The target is a DUF4406 domain-containing protein from Eubacteriales, possibly a single domain of a longer chain. Its site combines loops with an adjoining helical surface, and the binder is a 94-residue minibinder.

Target sequence: MNKLIYVCSPYRGDIETNAKNAREYCRRIVAEGNIPIAPHLLFPQFMDDNIDAERERAMEMNLEIMRHSDEVRVFGGQISIGMWQEMKAAKELGVPVVQEGNK

Starting binder sequence: GEVEIGNSRINAPPDSLLEEIFSAMAAALDRSGDPDYYSLEQLEDIERRLAEAVERGESSVEVRVETASGRLTLTLRRLGENDYELIVRYRAPN

In silico complex, binder last:
């Protein structure tokens, strides 16, 4: 069965590098035979993170996607506050959190 | 110097109190545009120290964390049963 894997990885800061890395993480999940979902690769294409209402709505949408996911997968050994919020939300929602090795 | 980036009042049932405190901390850092990264160990240490203060009914606790970009200082003050104030301060290096 194809599992839906919520990609938890950095976004803010060096956005270009972080997005590139997130795409590679998604590629690894596809290679496993699973289905990646990385909202931070999608929503910024049409929502503005600098507008408070849009950021708040994007965060709500992230949690709804997470609620339907089979797993939250955390990439990297360095955790941003946004990633930490997602990890805690996953625990509250009963979605398993799996940390990938540092690469 | 040190800048206050958040001051939150948390009044919540015992079952959700800690999660609301942690959420208030994360929200303050998020709103400030926090560029920092943390190890899981640092985040767990913050959670443990705040949880212990709540469990013991301590009137206040101060948690300092040296980050890649500076220093984070968390002050959790007890205002009453299940009633807390969380102050988040940040100091950039230089």
């Amino acid at each position: 069965m194809n599992k839906l894997i919520y990609v938890c990885s950095p976004y803010r800061g060096d956005i270009e590098t972080n997005a590139k890395n997130a795409r590679e993480y998604c590629r690894r999940i596809v290679a496993e035979g699973n289905i990646p979902i990385a909202p931070h690769l999608l929503f910024p294409q049409f929502m503005d993170d600098n507008i408070d209402a849009e950021r708040e709505r994007a965060m709500e949408m992230n949690l709804e996607i997470m609620r339907h996911s089979d797993e939250v997968r955390v990439f990297g050994g360095q955790i941003s506050i946004g990633m930490w919020q997602e990890m805690k939300a996953a625990k509250e929602l009963g979605v398993p959190v799996v940390q990938e090795g540092n690469k | 110097g040190e800048v206050e980036i958040g001051n939150s009042r948390i009044n919540a049932p015992p079952d959700s109190l800690l999660e609301e405190i942690f959420s208030a901390m994360a929200a303050a850092l998020d709103r400030s545009g926090d560029p920092d990264y943390y190890s899981l160990e640092q985040l767990e240490d913050i959670e443990r120290r705040l949880a212990e203060a709540v469990e013991r009914g301590e009137s206040s606790v101060e948690v300092r964390v040296e980050t890649a970009s500076g220093r984070l200082t968390l002050t959790l003050r007890r205002l009453g049963e299940n009633d807390y104030e969380l102050i988040v301060r940040y100091r950039a290096p230089n």

The site includes the target's loop residues Pro10 to Arg12 and Gly77 to Ser80, followed by helical residues such as Ile81, Trp84, Gln85 and Lys88. The binder faces it with its first two helices and the loop between them. Every structure here, and every gain, loss or tie, is a computational estimate, not a measurement. Each mutant carries substitutions in the template, the best binder so far, and is compared with it.

What happens when the starting design receives Phe22→Tyr + Tyr38→Ile? Predicted binding is far weaker, and the template stays. Originally, Phe22 rests against the target's Lys88, while Tyr38, in the binder's loop, touches target Ile81 and forms a backbone-to-backbone hydrogen bond with Ile79. The mutant has no reliable bound model, so the loss cannot be traced to either substitution.

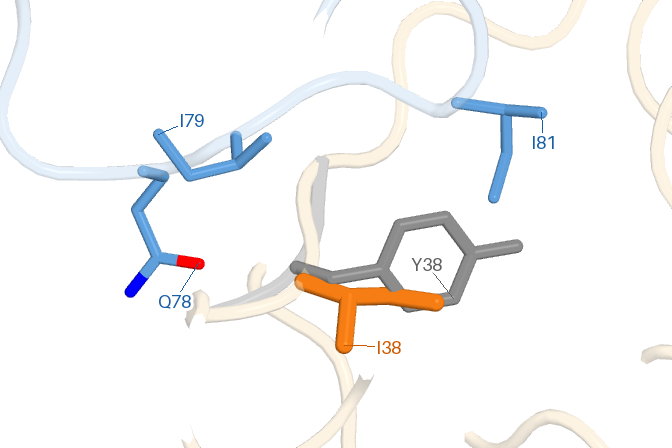
Tyr38→Ile near target Gln78, Ile79 and Ile81, with the old side chain gray, the new one orange and target residues blue. The close-ups each come from a single predicted structure, whose polar contacts are dashed; the discussion ignores those that don't recur across predictions.

How does Tyr37→Phe + Tyr38→Met compare? It ranks worse and is set aside. Phe37 lies against the target's Pro10, Gln78, Ile79 and Ser80 just as tyrosine does, and Met38 keeps both the backbone bond and the Ile81 contact. These local contacts do not explain the drop, although elsewhere the binder's Glu47 loses its hydrogen bond to target Trp84.

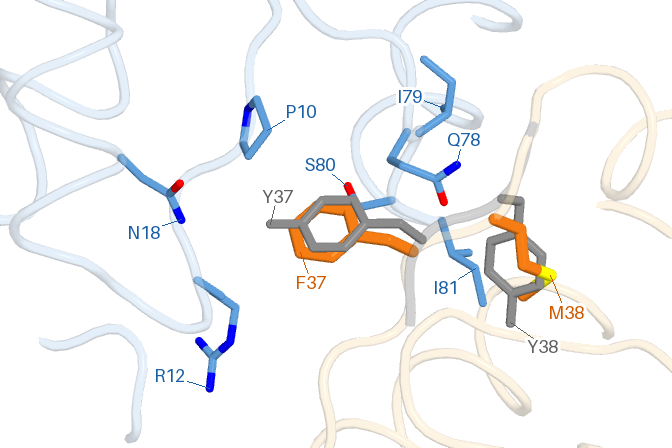
Tyr37→Phe + Tyr38→Met beside target Pro10 and Gln78 through Ile81.

What is the effect of Asp30→Glu + Tyr38→Asp? The pair is predicted to impair binding severely. In the template, which is kept, Asp30 on the first helix forms salt bridges with the target's Arg12 and Arg55. Glutamate preserves that charge with a longer reach, whereas Asp38 replaces a ring beside nonpolar target Ile81 with a charge. The latter seems the harsher change, but the mutant's placement is too uncertain to tell.

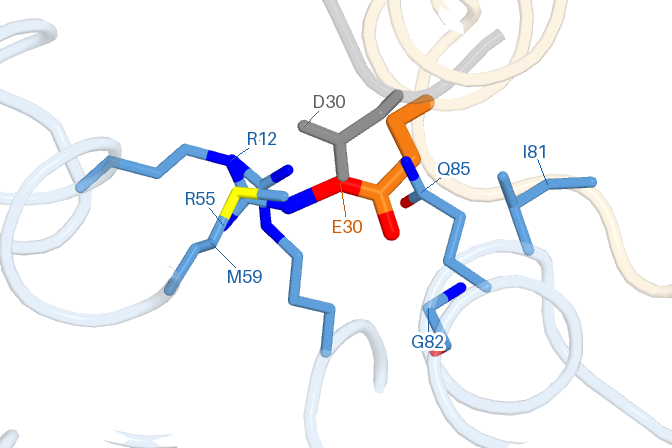
Asp30→Glu with target Arg12, Arg55 and Ile81.

And Asp30→Trp + Tyr38→Ser? This mutant ranks far worse, with no dependable bound arrangement, and is dropped. Tryptophan cannot form salt bridges with the target's arginines, and serine offers little surface to target Ile81. Either loss could matter.

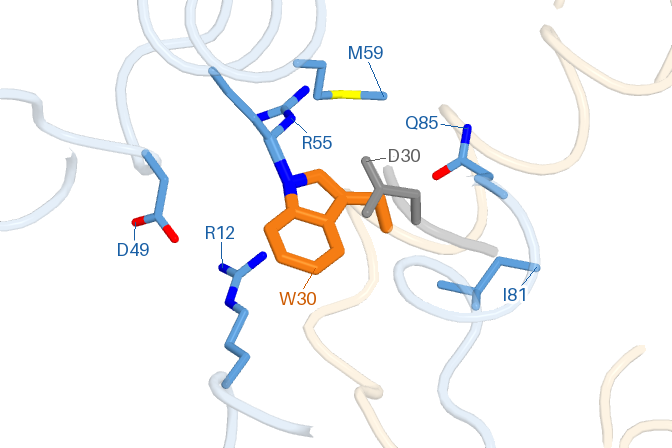
Asp30→Trp with target Arg12, Asp49 and Arg55.

What does Leu43→Met + Glu47→Asp do on the second helix? The modelled interface improves, and this mutant becomes the template. Leu43 touches the target's Ile79 and Trp84, and flexible Met43 also reaches Ile81. Asp47 retains glutamate's hydrogen bond to target Trp84 and salt bridge to Lys88, and now also packs against that lysine. The binder's Phe22 gains contact with target Ile81, Trp84 and Gln85, while its Glu19 no longer lies near the like-charged target Glu92. Fuller packing and less repulsion plausibly help, though neither substitution can take the credit alone.

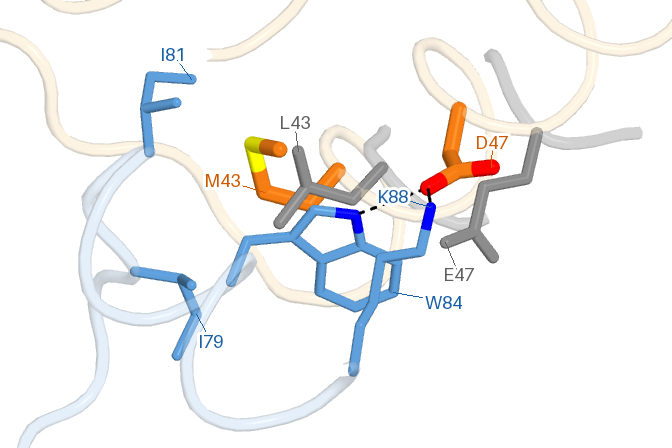
Leu43→Met + Glu47→Asp against target Ile79, Ile81, Trp84 and Lys88.

How does the new template respond to Tyr37→Asp + Asp47→Phe? Predicted binding is much weaker, so neither is kept. In this template, Tyr37 covers the target's loops and hydrogen-bonds to the backbone of Arg12. Aspartate lacks its broad ring, and Phe47 cannot supply the polar bonds to target Trp84 and Lys88. No trustworthy complex emerges to show which matters more.

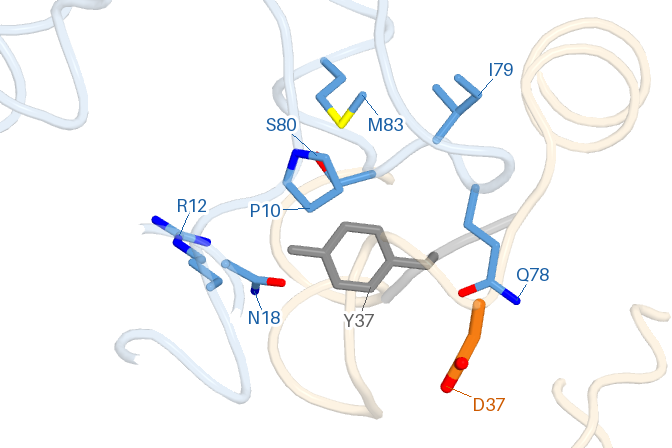
Tyr37→Asp, laid onto the template's pose, near target Pro10, Arg12 and Gln78.

Where does Leu18→Met + Tyr37→Phe rank? It ranks worse, leaving the template in place. The binder's Leu18 only grazes target Lys88, and methionine makes no lasting contact. Phe37 still touches the target's Pro10, Gln78 and Ser80, but loses Ile79 and, having no hydroxyl, the bond to Arg12. Both mutants containing Phe37 fall behind, which suggests that tyrosine offers something beyond its ring.

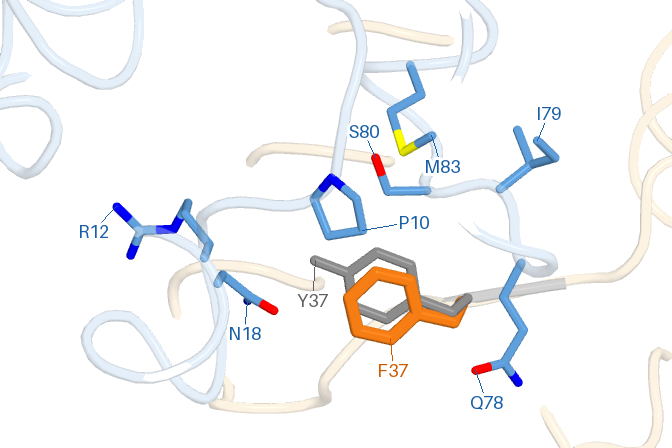
Tyr37→Phe among target Pro10, Arg12, Gln78, Ile79 and Ser80.

What follows from Leu40→Tyr + Met43→Val? The modelled interface deteriorates, and the template is retained. On the second helix, Tyr40 settles against the target's Met87 and Gln99, which leucine only brushes. Shorter Val43 keeps target Ile79 and Trp84 but no longer reaches Ile81, and the binder's Phe22 and Tyr38 lose that residue too. The added contact at the edge may not make up for thinner coverage of Ile81.

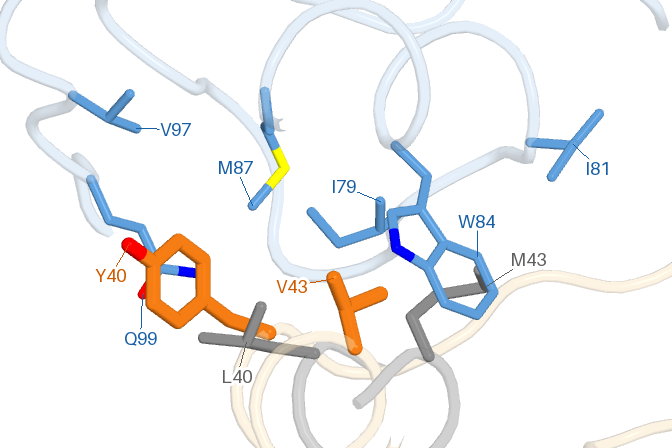
Leu40→Tyr + Met43→Val with target Ile79, Ile81, Trp84, Met87 and Gln99.

How does Glu19→Asp + Tyr38→Asn fare? It ranks far worse and is discarded. Position 19, on the binder's first helix, only skims the target with either acid. Asn38 preserves the backbone bond to target Ile79 but gives up the packing on Ile81. Position 38 is the likelier cause, and the backbone bond alone appears insufficient.

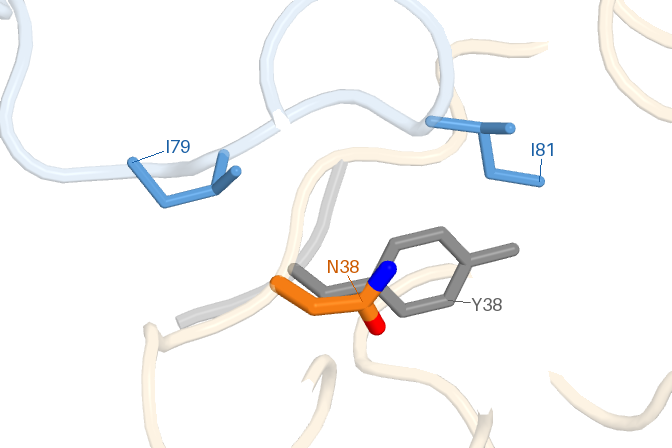
Tyr38→Asn beside target Ile79 and Ile81.

What about Tyr38→Arg + Glu44→Asp? These substitutions are predicted to impair binding greatly, and neither is adopted. Arginine puts a flexible, charged chain where tyrosine meets target Ile81, and aspartate shortens a second-helix side chain that leans on target Trp84. The mutant cannot be placed reliably, so these remain only possible causes.

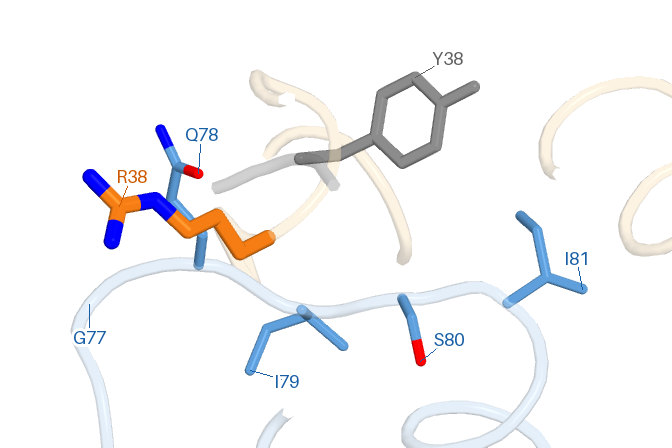
Tyr38→Arg, laid onto the template's pose, near target Gly77 through Ile81.

What comes of Ala26→Lys + Met43→Trp? Predicted binding is stronger, and both substitutions pass into the template. Lys26, on the first helix, touches target Ile81 as alanine does. Trp43 keeps methionine's contacts with the target's Ile79, Ile81 and Trp84, adds Ser80, and hydrogen-bonds to the backbone of Ile79. An indole suits such a spot, offering a broad nonpolar face and a hydrogen-bond donor. The pair gains even though the binder's Phe22 and Ser23 lose contact with target Gln85, but each substitution's share is unknown.

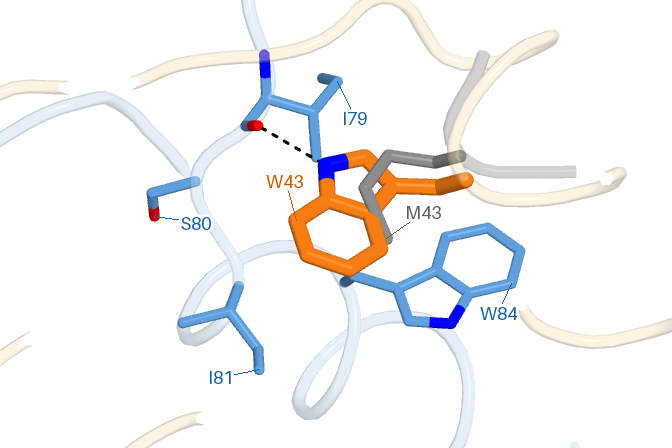
Met43→Trp against target Ile79, Ser80, Ile81 and Trp84.

What happens with Lys26→Ala + Tyr37→Arg? The mutant ranks worse and is not carried forward. Ala26 still touches target Ile81. Arg37, however, keeps only the target's Gln78, losing Pro10, Ile79, Ser80 and the bond to Arg12. A flexible chain may cover these loops less well than a ring, though the loss of lysine could also contribute.

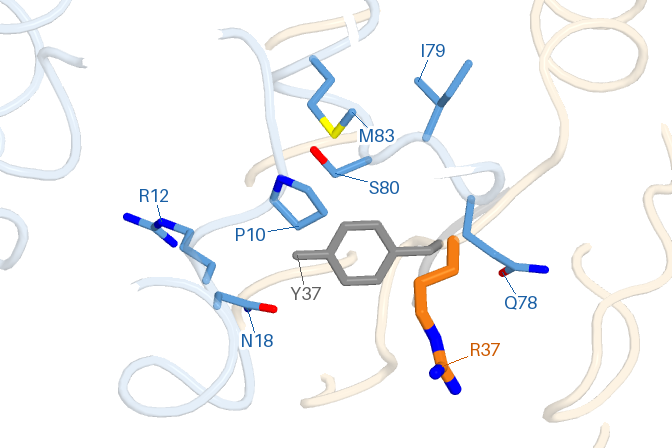
Tyr37→Arg near target Pro10, Arg12 and Gln78.

How does Tyr37→Arg + Trp43→Met compare? Predicted binding is about the same, and the template stands. Here Arg37 touches the target's Pro10 and Gln78 and keeps the bond to the Arg12 backbone. Met43 holds target Ile79 and Trp84 but loses Ser80, Ile81 and the hydrogen bond to Ile79. The binder's Phe22 and Ser23 regain contact with target Gln85, which may compensate.

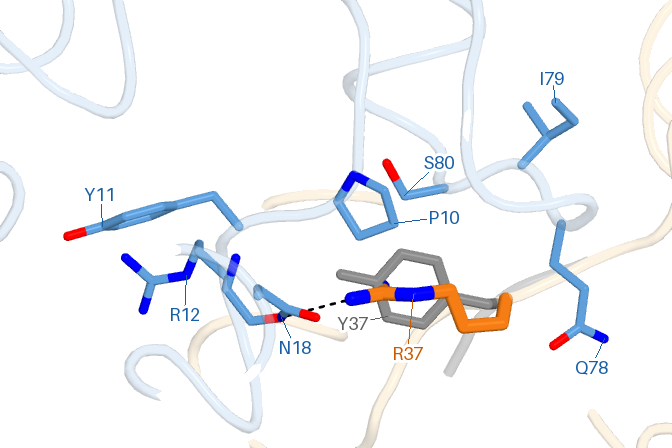
Tyr37→Arg with target Pro10, Tyr11, Arg12 and Gln78.

What does Ser32→Ala + Tyr37→Arg do? It is predicted to impair binding, so the template is unchanged. Position 32, on the binder's first helix, has no stable target contact before or after. Arg37 bonds to the target's Arg12 backbone and touches Gln78, Ile79 and Ser80, but misses Pro10. Both Arg37 mutants that lose Pro10 rank worse, while the one that keeps it ties, hinting that this contact matters.

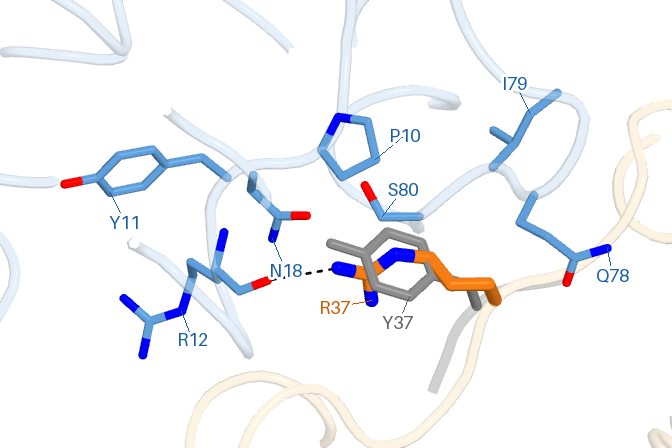
Tyr37→Arg alongside target Pro10, Arg12 and Gln78 through Ser80.

Where does Glu19→Asp + Trp43→Met land? It ranks about level with the template, which is kept. Unlike the glutamate, Asp19 engages the target, forming a salt bridge with Lys88 but also approaching the negatively charged Glu92. Met43 again gives up tryptophan's extra contacts while the binder's Phe22 and Ser23 recover target Gln85. Methionine thus seems a workable alternative at 43, and the earlier gain cannot be assigned to tryptophan alone.

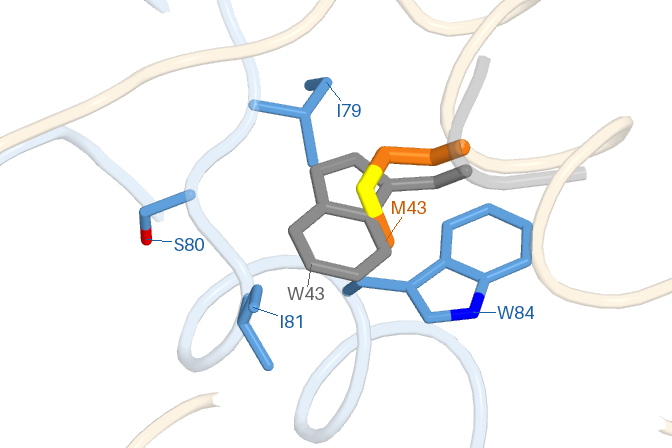
Trp43→Met beside target Ile79, Ser80, Ile81 and Trp84.

What is the result of Phe22→Tyr + Pro35→Asn? Predicted binding is essentially unchanged, and the pair is not adopted. Phe22 rests on target Trp84, whereas Tyr22 also hydrogen-bonds to it and reaches Gln85 and Lys88. Meanwhile the binder's Asp47 loses its own bond to that tryptophan, and Glu44 its packing there, suggesting an even exchange. In the loop, Asn35 just brushes target Arg12 and Gly13, where proline makes no steady contact. Since Tyr22 is tolerated here, Ile38 is the likelier cause of the first mutant's fall.

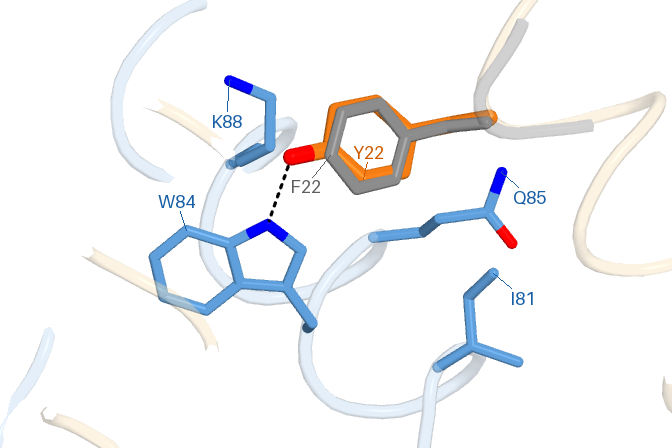
Phe22→Tyr with target Ile81, Trp84, Gln85 and Lys88.

How does the template take Tyr37→Asn + Tyr38→His? The modelled interface deteriorates sharply, and both tyrosines stay. Asn37 touches the target's Gln78 and Ile79 and bonds to the Ser80 backbone, but loses Pro10 and Arg12. His38 retains the backbone bond to target Ile79. Asparagine is probably too short to span both target loops.

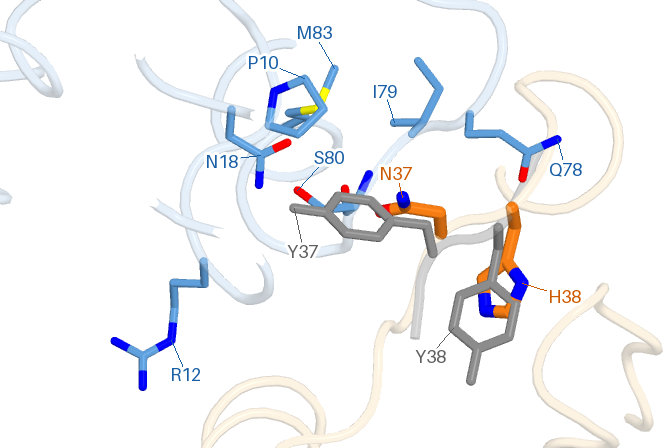
Tyr37→Asn + Tyr38→His near target Pro10, Arg12 and Gln78 through Ser80.

And what of Tyr38→His + Leu40→Ile? It ranks worse and is set aside. His38 again preserves the backbone bond, while position 40 trades leucine's contact with target Trp84 for Ile79 and Met87. The contacts do not clearly explain the decline. It is milder than when His38 accompanies Asn37, consistent with an added cost from replacing Tyr37.

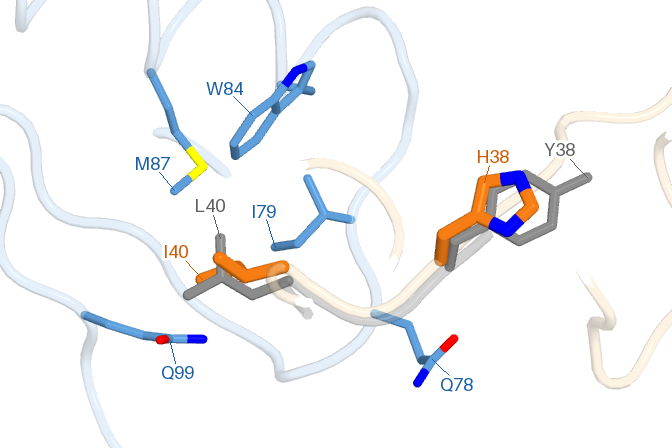
Tyr38→His + Leu40→Ile with target Ile79, Trp84 and Met87.

The best design overall is the template carrying Ala26→Lys + Leu43→Trp + Glu47→Asp relative to the start. It ranks better than the starting binder, and its interface is modelled with confidence.

Final binder sequence: GEVEIGNSRINAPPDSLLEEIFSAMKAALDRSGDPDYYSLEQWEDIDRRLAEAVERGESSVEVRVETASGRLTLTLRRLGENDYELIVRYRAPN

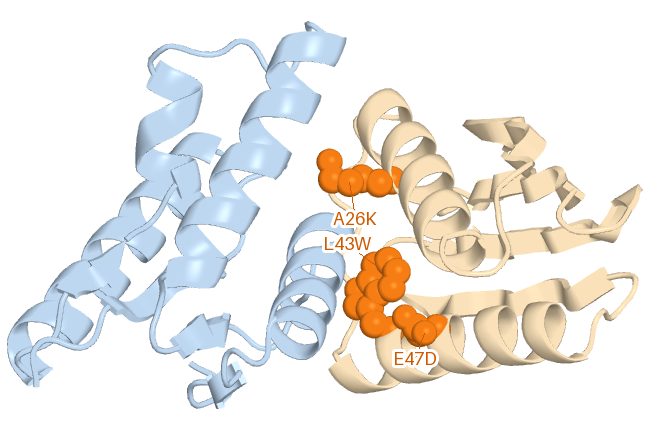
The final complex, with the target pale blue, the binder pale orange and side chains that differ from the start as orange spheres.

For this target, the predictions favor broad packing around its Ile79, Ile81 and Trp84, bordered by polar bonds. Binder position 43 suits a large, mostly nonpolar side chain, either tryptophan or methionine. Met25, Lys26 and Leu29 of the binder help cover target Ile81, while Leu40, Glu44 and an aromatic ring at 22 meet target Trp84. Acids at binder positions 30 and 47 complement the target's Arg12 and Lys88, with Asp47 also bonding to Trp84.

In the binder's loop, the predictions favor tyrosine at both 37 and 38. Tyr37 reaches from target Pro10 and Arg12 across to Gln78 through Ser80, and Tyr38 pairs with the backbone of target Ile79. Every mutant that replaces Tyr38 ranks worse, even when that bond survives. Although substitutions are only ever tested in pairs, the pattern argues against small polar residues at 37 or 38, a short side chain at 43, and bulky nonpolar residues in place of the acids at 30 and 47.